Client: The target is the probable ribonuclease H of Acanthamoeba polyphaga mimivirus.

Target sequence: MLSLIVLLEKETLRFSQMVLAWGNGRVGASGGIGIHFPNGELQDISLEFDKGCCTNQRTELYAILYAIQYIDDNFDLNKCKVMIKTDSTYSVNSITKWAEGHSRNDWCKRTGEPIANREFIQEIYEYYQNFNIDFEWVEAHTGQTDSESIANAQADFLANSAAKRAARDKKICRPSSSGSKRNSREFYCEKSSKQVYNTPYRSKSRASINGFPIDDDFEIELVKRRSDN

Starting minibinder: MSAAERREEVRAKRFLLSEYKDVLLAEYRIQKPIIEATFPDPEVADAIIAELKRQLQARALEFQRRILP

Here is the predicted structure of the unmutated complex.
Amino acid sequence: MLSLIVLLEKETLRFSQMVLAWGNGRVGASGGIGIHFPNGELQDISLEFDKGCCTNQRTELYAILYAIQYIDDNFDLNKCKVMIKTDSTYSVNSITKWAEGHSRNDWCKRTGEPIANREFIQEIYEYYQNFNIDFEWVEAHTGQTDSESIANAQADFLANSAAKRAARDKKICRPSSSGSKRNSREFYCEKSSKQVYNTPYRSKSRASINGFPIDDDFEIELVKRRSDN
Amino acid sequence: MSAAERREEVRAKRFLLSEYKDVLLAEYRIQKPIIEATFPDPEVADAIIAELKRQLQARALEFQRRILP
Repeated sequence: MLSLIVLLEKETLRFSQMVLAWGNGRVGASGGIGIHFPNGELQDISLEFDKGCCTNQRTELYAILYAIQYIDDNFDLNKCKVMIKTDSTYSVNSITKWAEGHSRNDWCKRTGEPIANREFIQEIYEYYQNFNIDFEWVEAHTGQTDSESIANAQADFLANSAAKRAARDKKICRPSSSGSKRNSREFYCEKSSKQVYNTPYRSKSRASINGFPIDDDFEIELVKRRSDN
Repeated sequence: MSAAERREEVRAKRFLLSEYKDVLLAEYRIQKPIIEATFPDPEVADAIIAELKRQLQARALEFQRRILP
């Protein structure tokens, strides 16, 4: 009983995420991810998007998955409440409204084809189902001085910085003569996914860099449940 | 049962599982130094501690299987 009360008040994690994608699925598209922890539980993230076709929707979903995996690597998700604040109505609806139905249909549309962004939505939904993770939509770019608007502006800064780095890296490494004429959105997306194909977005084994390391030689391993397993 | 209710049930069971894990780790922290003090031969103490770890790990997995099948 005493442990229950302490753990319920312990380690409520809240973060804001912002996504910026330049080119939105076209050849040469680049994007960045900004993740801000207003309470300082973890170091902020400024990360270039490298998970295939760079679209706003894919970048937003990946930012959420990356943030959850980052928290999972440093904290026991069974003892946390994670609040994800995002300006992405698509991401919030994809997880909290649409994913349940898709999960019952093997992540396919009624027409039989896979849903868009299945690899990210499926993994995020599994975390959402098994852990205390909630979503809150926030308005982007308000310019207001309340704490939520300031936190969102910090995440925006981190994302913009990463997107600018991604654009510079592509300019430096871009092949000059291989720019094939592409007119379809699908084709552009394939060009953006050169290094990392839907790489594992799951967390690795629990790291204890900033988590709750136990100063002894024993850790109990539990099976992580997945809704589709 | 609604999807929201199932999710809250899973969350409650996972919290309970985490509490049970902490109880098992506390048992380990109590027993290890007693074993080391009782059996001064390190090979004997280490073997007993390894068995303790294995038993605690097995109890944790059985509890998990029972409440989160």

Consultant: All structures and outcomes here are computed predictions about the binding interface, not measurements.

Client: How would you characterise the effect of the binder edits p.Val10Arg/p.Arg14Asn on binding?

Consultant: Favourable: predicted binding improves, and both edits are carried forward. In the binder's first helix, Val10 only grazes target Gln129 and Asn130, whereas the longer Arg10 reaches target Ser227. Binder Asn14 keeps the hydrogen bonds that arginine makes to target Asn130, but gives up the packing on that residue and neighbouring Phe131. A short amide seems sufficient there, though neither edit can be credited alone.

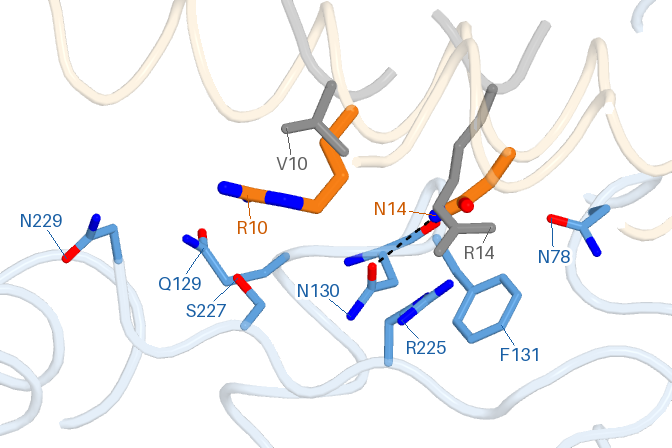
The p.Val10Arg/p.Arg14Asn edits near target Gln129, Asn130, Phe131 and Ser227, with old side chains gray, new ones orange and target residues blue. In every panel, a dashed line is a polar contact in that particular model; the text goes by what most predictions agree on, which may be fewer bonds.

Client: Does the p.Ser18Asn/p.Lys53Ile variant bind less well than the best design so far?

Consultant: Yes, far less well in the prediction, so it is dropped. Binder Ser18 hydrogen-bonds to target Asp76, while Lys53, in the binder's second helix, forms a salt bridge with target Asp217. The variant cannot be placed reliably, leaving its new contacts unknown. Isoleucine cannot supply that charge pairing, and asparagine may crowd the serine's site, so either could be responsible.

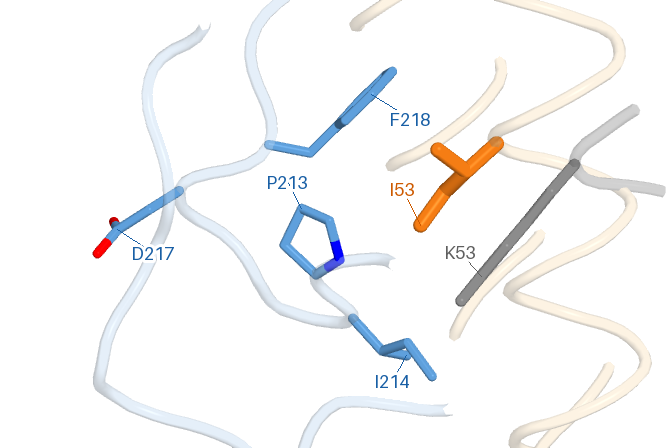
The p.Lys53Ile edit, shown with target Ile214, Asp217 and Phe218.

Client: Would you classify p.Leu17Phe/p.Arg29Met as enhancing, neutral or detrimental for interface affinity?

Consultant: Neutral, as modelled, and neither first-helix edit is kept. Binder position 17 rests against target Leu222 as either leucine or phenylalanine. Binder Arg29 only brushes target Ile214 and Asp215, and methionine finds no lasting partner. The binder shifts, bringing its Arg10 against target Asn130 but separating its Leu25 from target Ile220, so gains and losses may cancel.

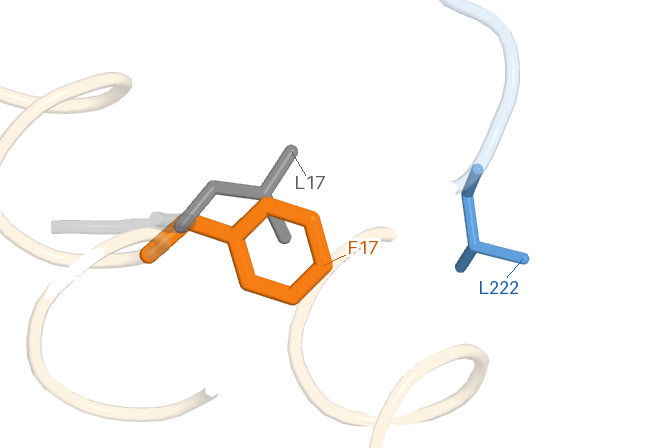
The p.Leu17Phe edit beside target Leu222.

Client: What is your best estimate: does p.Gln64Lys strengthen, weaken or preserve binding?

Consultant: It preserves binding, by this computed estimate, and the glutamine stays. From the binder's second helix, Gln64 lies against target Leu222 and Val223 and hydrogen-bonds to the Val223 backbone. Lysine bonds to the Leu222 backbone instead, as the pose shifts. Both side chains are long hydrogen-bond donors, which may explain why one can stand in for the other.

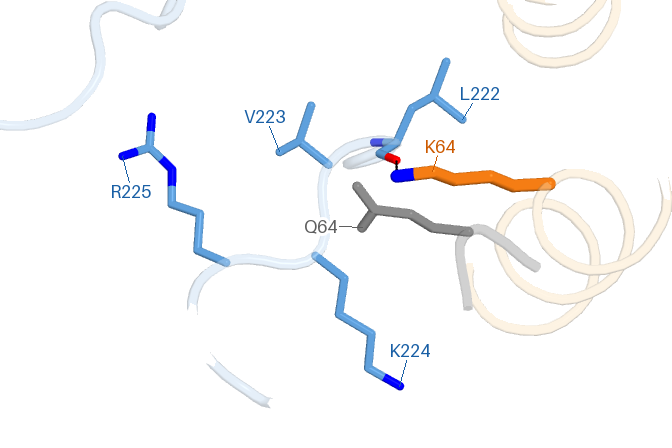
The p.Gln64Lys edit with target Leu222, Val223 and Arg225.

Client: What is the net effect on binding of p.Phe15Ser?

Consultant: No net effect is predicted, and the edit is set aside. Phe15, in the binder's first helix, leans on target Leu8 and Lys79, while the small serine merely skims target Asn78. Meanwhile, binder Arg10 gains hydrogen bonds to target Asn130 and the Arg225 backbone. Either the ring contributes little or those bonds compensate.

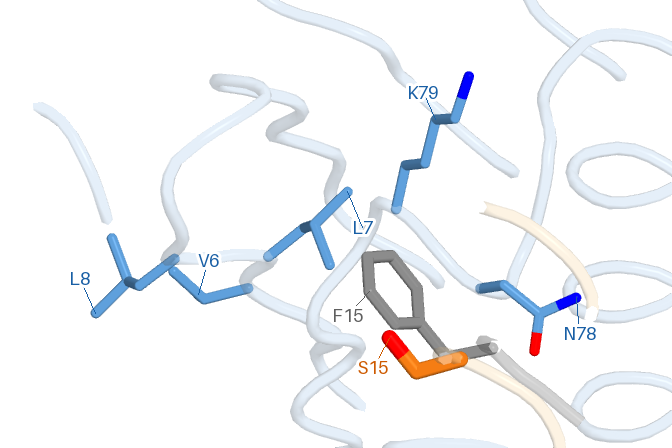
The p.Phe15Ser edit with target Leu8, Asn78 and Lys79.

Client: Characterise the effect of p.Leu25Tyr on binding.

Consultant: Favourable: binding is predicted to improve, making this the best design so far. Leu25, in the binder's first helix, contacts target Phe218 and Ile220. Tyrosine retains both, extends to target Phe212 and Glu219, and hydrogen-bonds to the Ile220 backbone. This target loop offers hydrophobic side chains alongside accessible backbone, which probably suits a broad ring tipped with a hydroxyl.

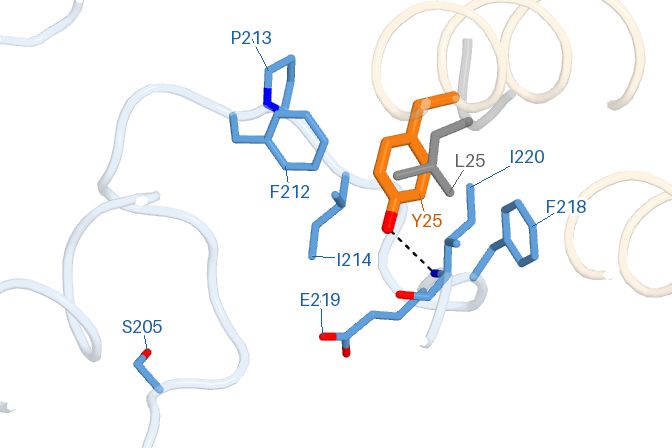
The p.Leu25Tyr edit among target Phe212, Phe218, Glu219 and Ile220.

Client: Does the p.Gln57Trp variant bind less well than the best design so far?

Consultant: Yes, it is expected to bind less well, and is not retained. Gln57, in the binder's second helix, sits against target Glu221 and hydrogen-bonds to its backbone. Tryptophan keeps that bond but settles on target Leu222. Binder Lys21 loses contact with that leucine, and binder Gln64 stops packing against target Val223. The bulky indole may be displacing useful neighbours.

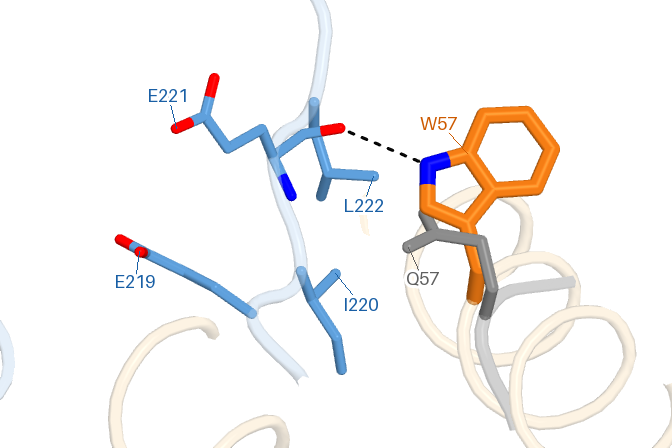
The p.Gln57Trp edit beside target Glu221 and Leu222.

Client: Is p.Lys21Met/p.Ile34Ala enhancing, neutral or detrimental for affinity?

Consultant: Neutral in the prediction, so the best design so far is unchanged. In the binder's first helix, Lys21 lies across target Ile220 and Leu222. Methionine does the same and also touches target Ser203, suggesting that a long, flexible chain matters more here than charge. Binder position 34 has no stable contact with the target as either residue.

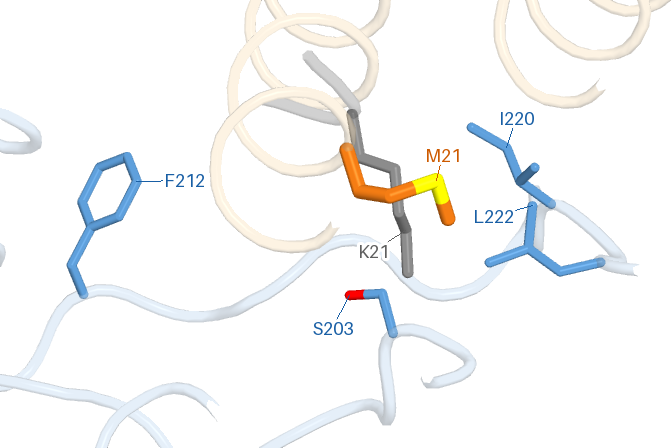
The p.Lys21Met edit with target Ser203, Ile220 and Leu222.

Client: Could you estimate whether p.Lys21Met/p.Ile30Arg/p.Ile34Ala/p.Phe63Leu strengthens, weakens or preserves binding?

Consultant: It strengthens binding slightly, by this computed estimate, and all four edits are carried forward. Binder Met21 covers target Ile220 and Leu222, as lysine does. Binder positions 30 and 34 in the first helix, and 63 in the second, have no consistent target partner before or after. Elsewhere, binder Arg10 gains a hydrogen bond to the backbone of target Ser227, and binder Ser18 bonds to target Lys79. The edits at 30 and 63 distinguish this variant from the previous one, but no direct contact of theirs explains the gain.

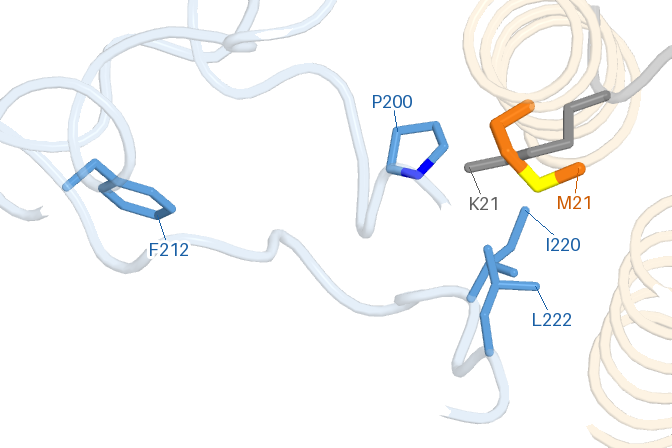
The p.Lys21Met edit with target Pro200, Phe212, Ile220 and Leu222.

Client: What is the net effect when the best design so far acquires p.Glu8Ala?

Consultant: There is no net effect on modelled binding, and the edit is not adopted. Neither glutamate nor alanine at this first-helix position engages the target consistently. Other contacts rearrange, with binder Asn14 gaining a hydrogen bond to target Tyr201 and binder Ser18 losing its bond to target Asp76.

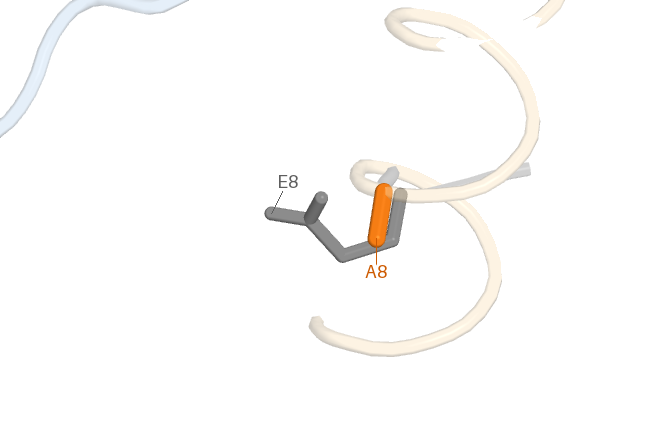
The p.Glu8Ala edit, with no target residue near enough to be drawn.

Client: How would you characterise p.Arg7Thr/p.Asn14Tyr/p.Arg29Gln/p.Gln64Val?

Consultant: Strongly unfavourable: predicted binding suffers greatly, and the variant is discarded. Before the edits, binder Arg7 hydrogen-bonds to target Gln129, binder Asn14 to target Asn130, and binder Gln64 to the backbone of target Val223. Binder Arg29 has no regular partner. Afterwards, no dependable pose emerges. Threonine may be too short, tyrosine may be too large, and valine's side chain cannot hydrogen-bond, but these possibilities cannot be separated.

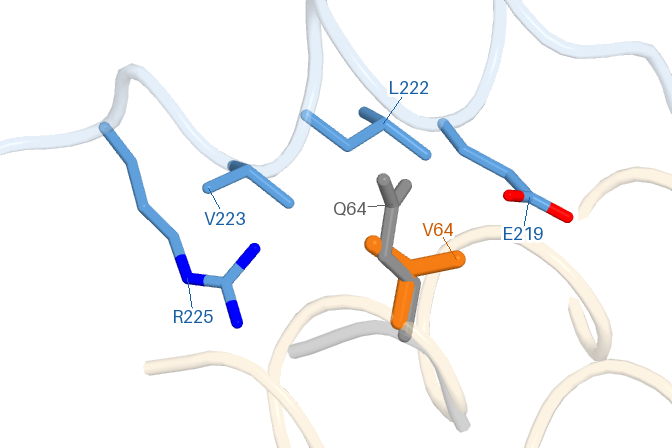
The p.Gln64Val edit with target Leu222, Val223 and Arg225, the old binder laid onto the new pose.

Client: Does p.Ala3Phe/p.Asp22Glu/p.Gln64Tyr/p.Leu68Met bind less well than the best design so far?

Consultant: Yes, much less well, as predicted, and none of it is kept. Binder Ala3 sits against target Glu100, and binder Asp22 forms a salt bridge with target Lys79. Binder Gln64 holds the backbone of target Val223, while Leu68, in the binder's tail, hardly reaches target Arg225. The variant's placement is too uncertain to show new contacts. Large rings at 3 and 64 could crowd the interface, or the longer glutamate could misalign the salt bridge.

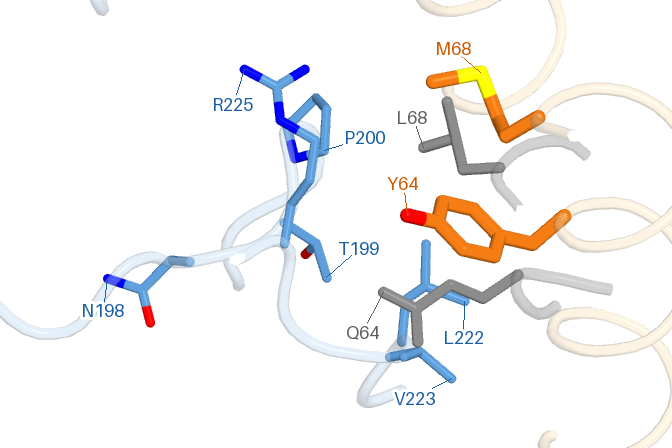
The p.Gln64Tyr/p.Leu68Met edits with target Pro200, Leu222, Val223 and Arg225.

Client: How do you classify p.Arg11His/p.Ala60Met: enhancing, neutral or detrimental?

Consultant: Detrimental to computed affinity, by a wide margin, so both edits are left behind. Arg11, in the binder's first helix, hydrogen-bonds to the target backbone at Tyr128, Phe131 and Ile133. The shorter histidine bonds at Gln129 and Phe131 instead. In the binder's second helix, Met60 keeps alanine's contact with target Ile220 and adds Leu222. Binder Arg7 picks up bonds to target Tyr128, Ile133 and Asp134, but binder Ala3 and Arg6 lose their hold on target Glu100. Lost reach at 11 or added bulk at 60 could be unsettling the fit.

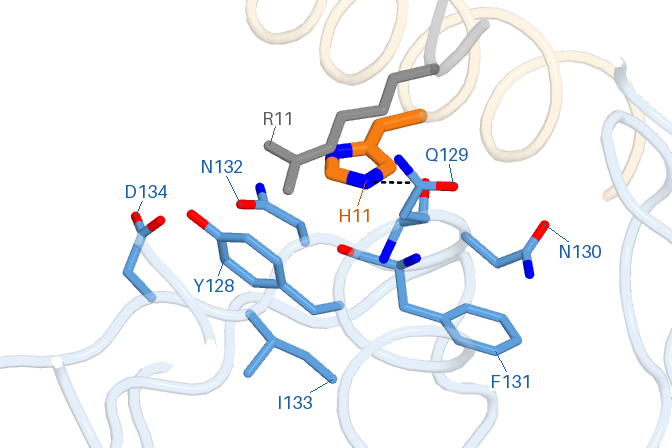
The p.Arg11His edit with target Tyr128, Gln129, Phe131 and Ile133.

Client: By your best estimate, does p.Ser18Asn/p.Tyr25Arg/p.Gln57Glu/p.Leu61Glu strengthen, weaken or preserve binding?

Consultant: It greatly weakens expected binding, and is not taken forward. Binder Ser18 bonds to target Asp76 and Lys79, while binder Tyr25, Gln57 and Leu61 line the target loop from Phe218 to Leu222. With no trustworthy pose for the variant, the reasons are inferences. Arginine removes the aromatic ring, and the glutamates put negative charge near target Glu221 and hydrophobic Leu222. Both variants containing p.Ser18Asn fare very poorly, but that edit never appears alone.

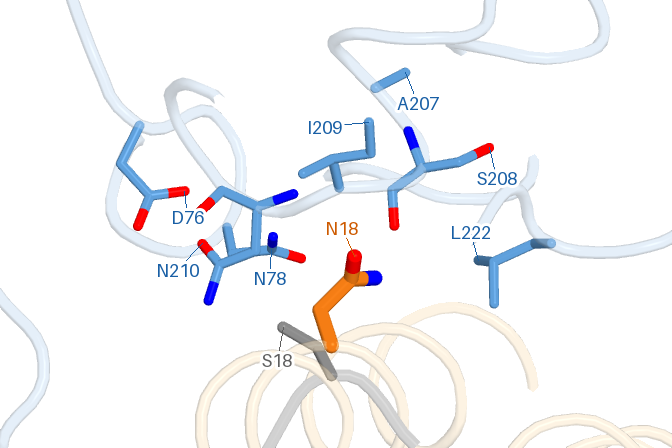
The p.Ser18Asn edit, shown with target Asp76, Asn78 and Ile209.

Client: Which design is best overall?

Consultant: The one carrying p.Val10Arg/p.Arg14Asn/p.Lys21Met/p.Leu25Tyr/p.Ile30Arg/p.Ile34Ala/p.Phe63Leu. It is predicted to bind far better than the start, with moderate confidence in the modelled interface.

Final sequence: MSAAERREERRAKNFLLSEYMDVLYAEYRRQKPAIEATFPDPEVADAIIAELKRQLQARALELQRRILP

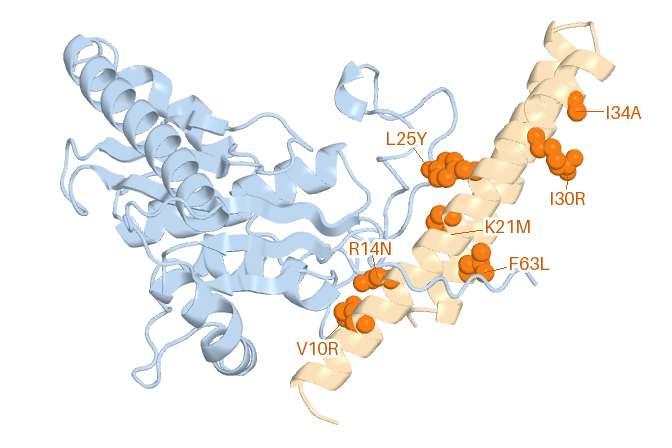
The whole final complex, with the target pale blue, the binder pale orange and side chains that differ from the start as orange spheres.

Client: What does this target want from a binder?

Consultant: Along the target loop from Asp217 to Val223, the predictions favour hydrophobic packing combined with backbone hydrogen bonds. Binder Tyr25 supplies both and is the only edit seen to help on its own. Around it, the binder uses leucines at 17, 24, 56 and 61, a long flexible chain at 21, glutamine at 57, and glutamine or lysine at 64. Binder Tyr28, Lys32 and Lys53 provide polar partners for target Asp217.

At target Tyr128 to Ile133, the favoured design offers long arginines at binder positions 7, 10 and 11, with a compact asparagine at 14. At target Asp76 to Lys79, it offers a small hydroxyl at binder position 18 and acids at 19 and 22 that pair with the lysine.

The predictions argue against tryptophan at binder position 57. Less certainly, because the edits come in groups, they discourage shortening Arg7 or Arg11, enlarging Ser18, making Lys53 hydrophobic, putting valine or tyrosine at 64, or adding acids at 57 and 61. Binder positions 8, 15, 17, 29 and 34 appear more tolerant.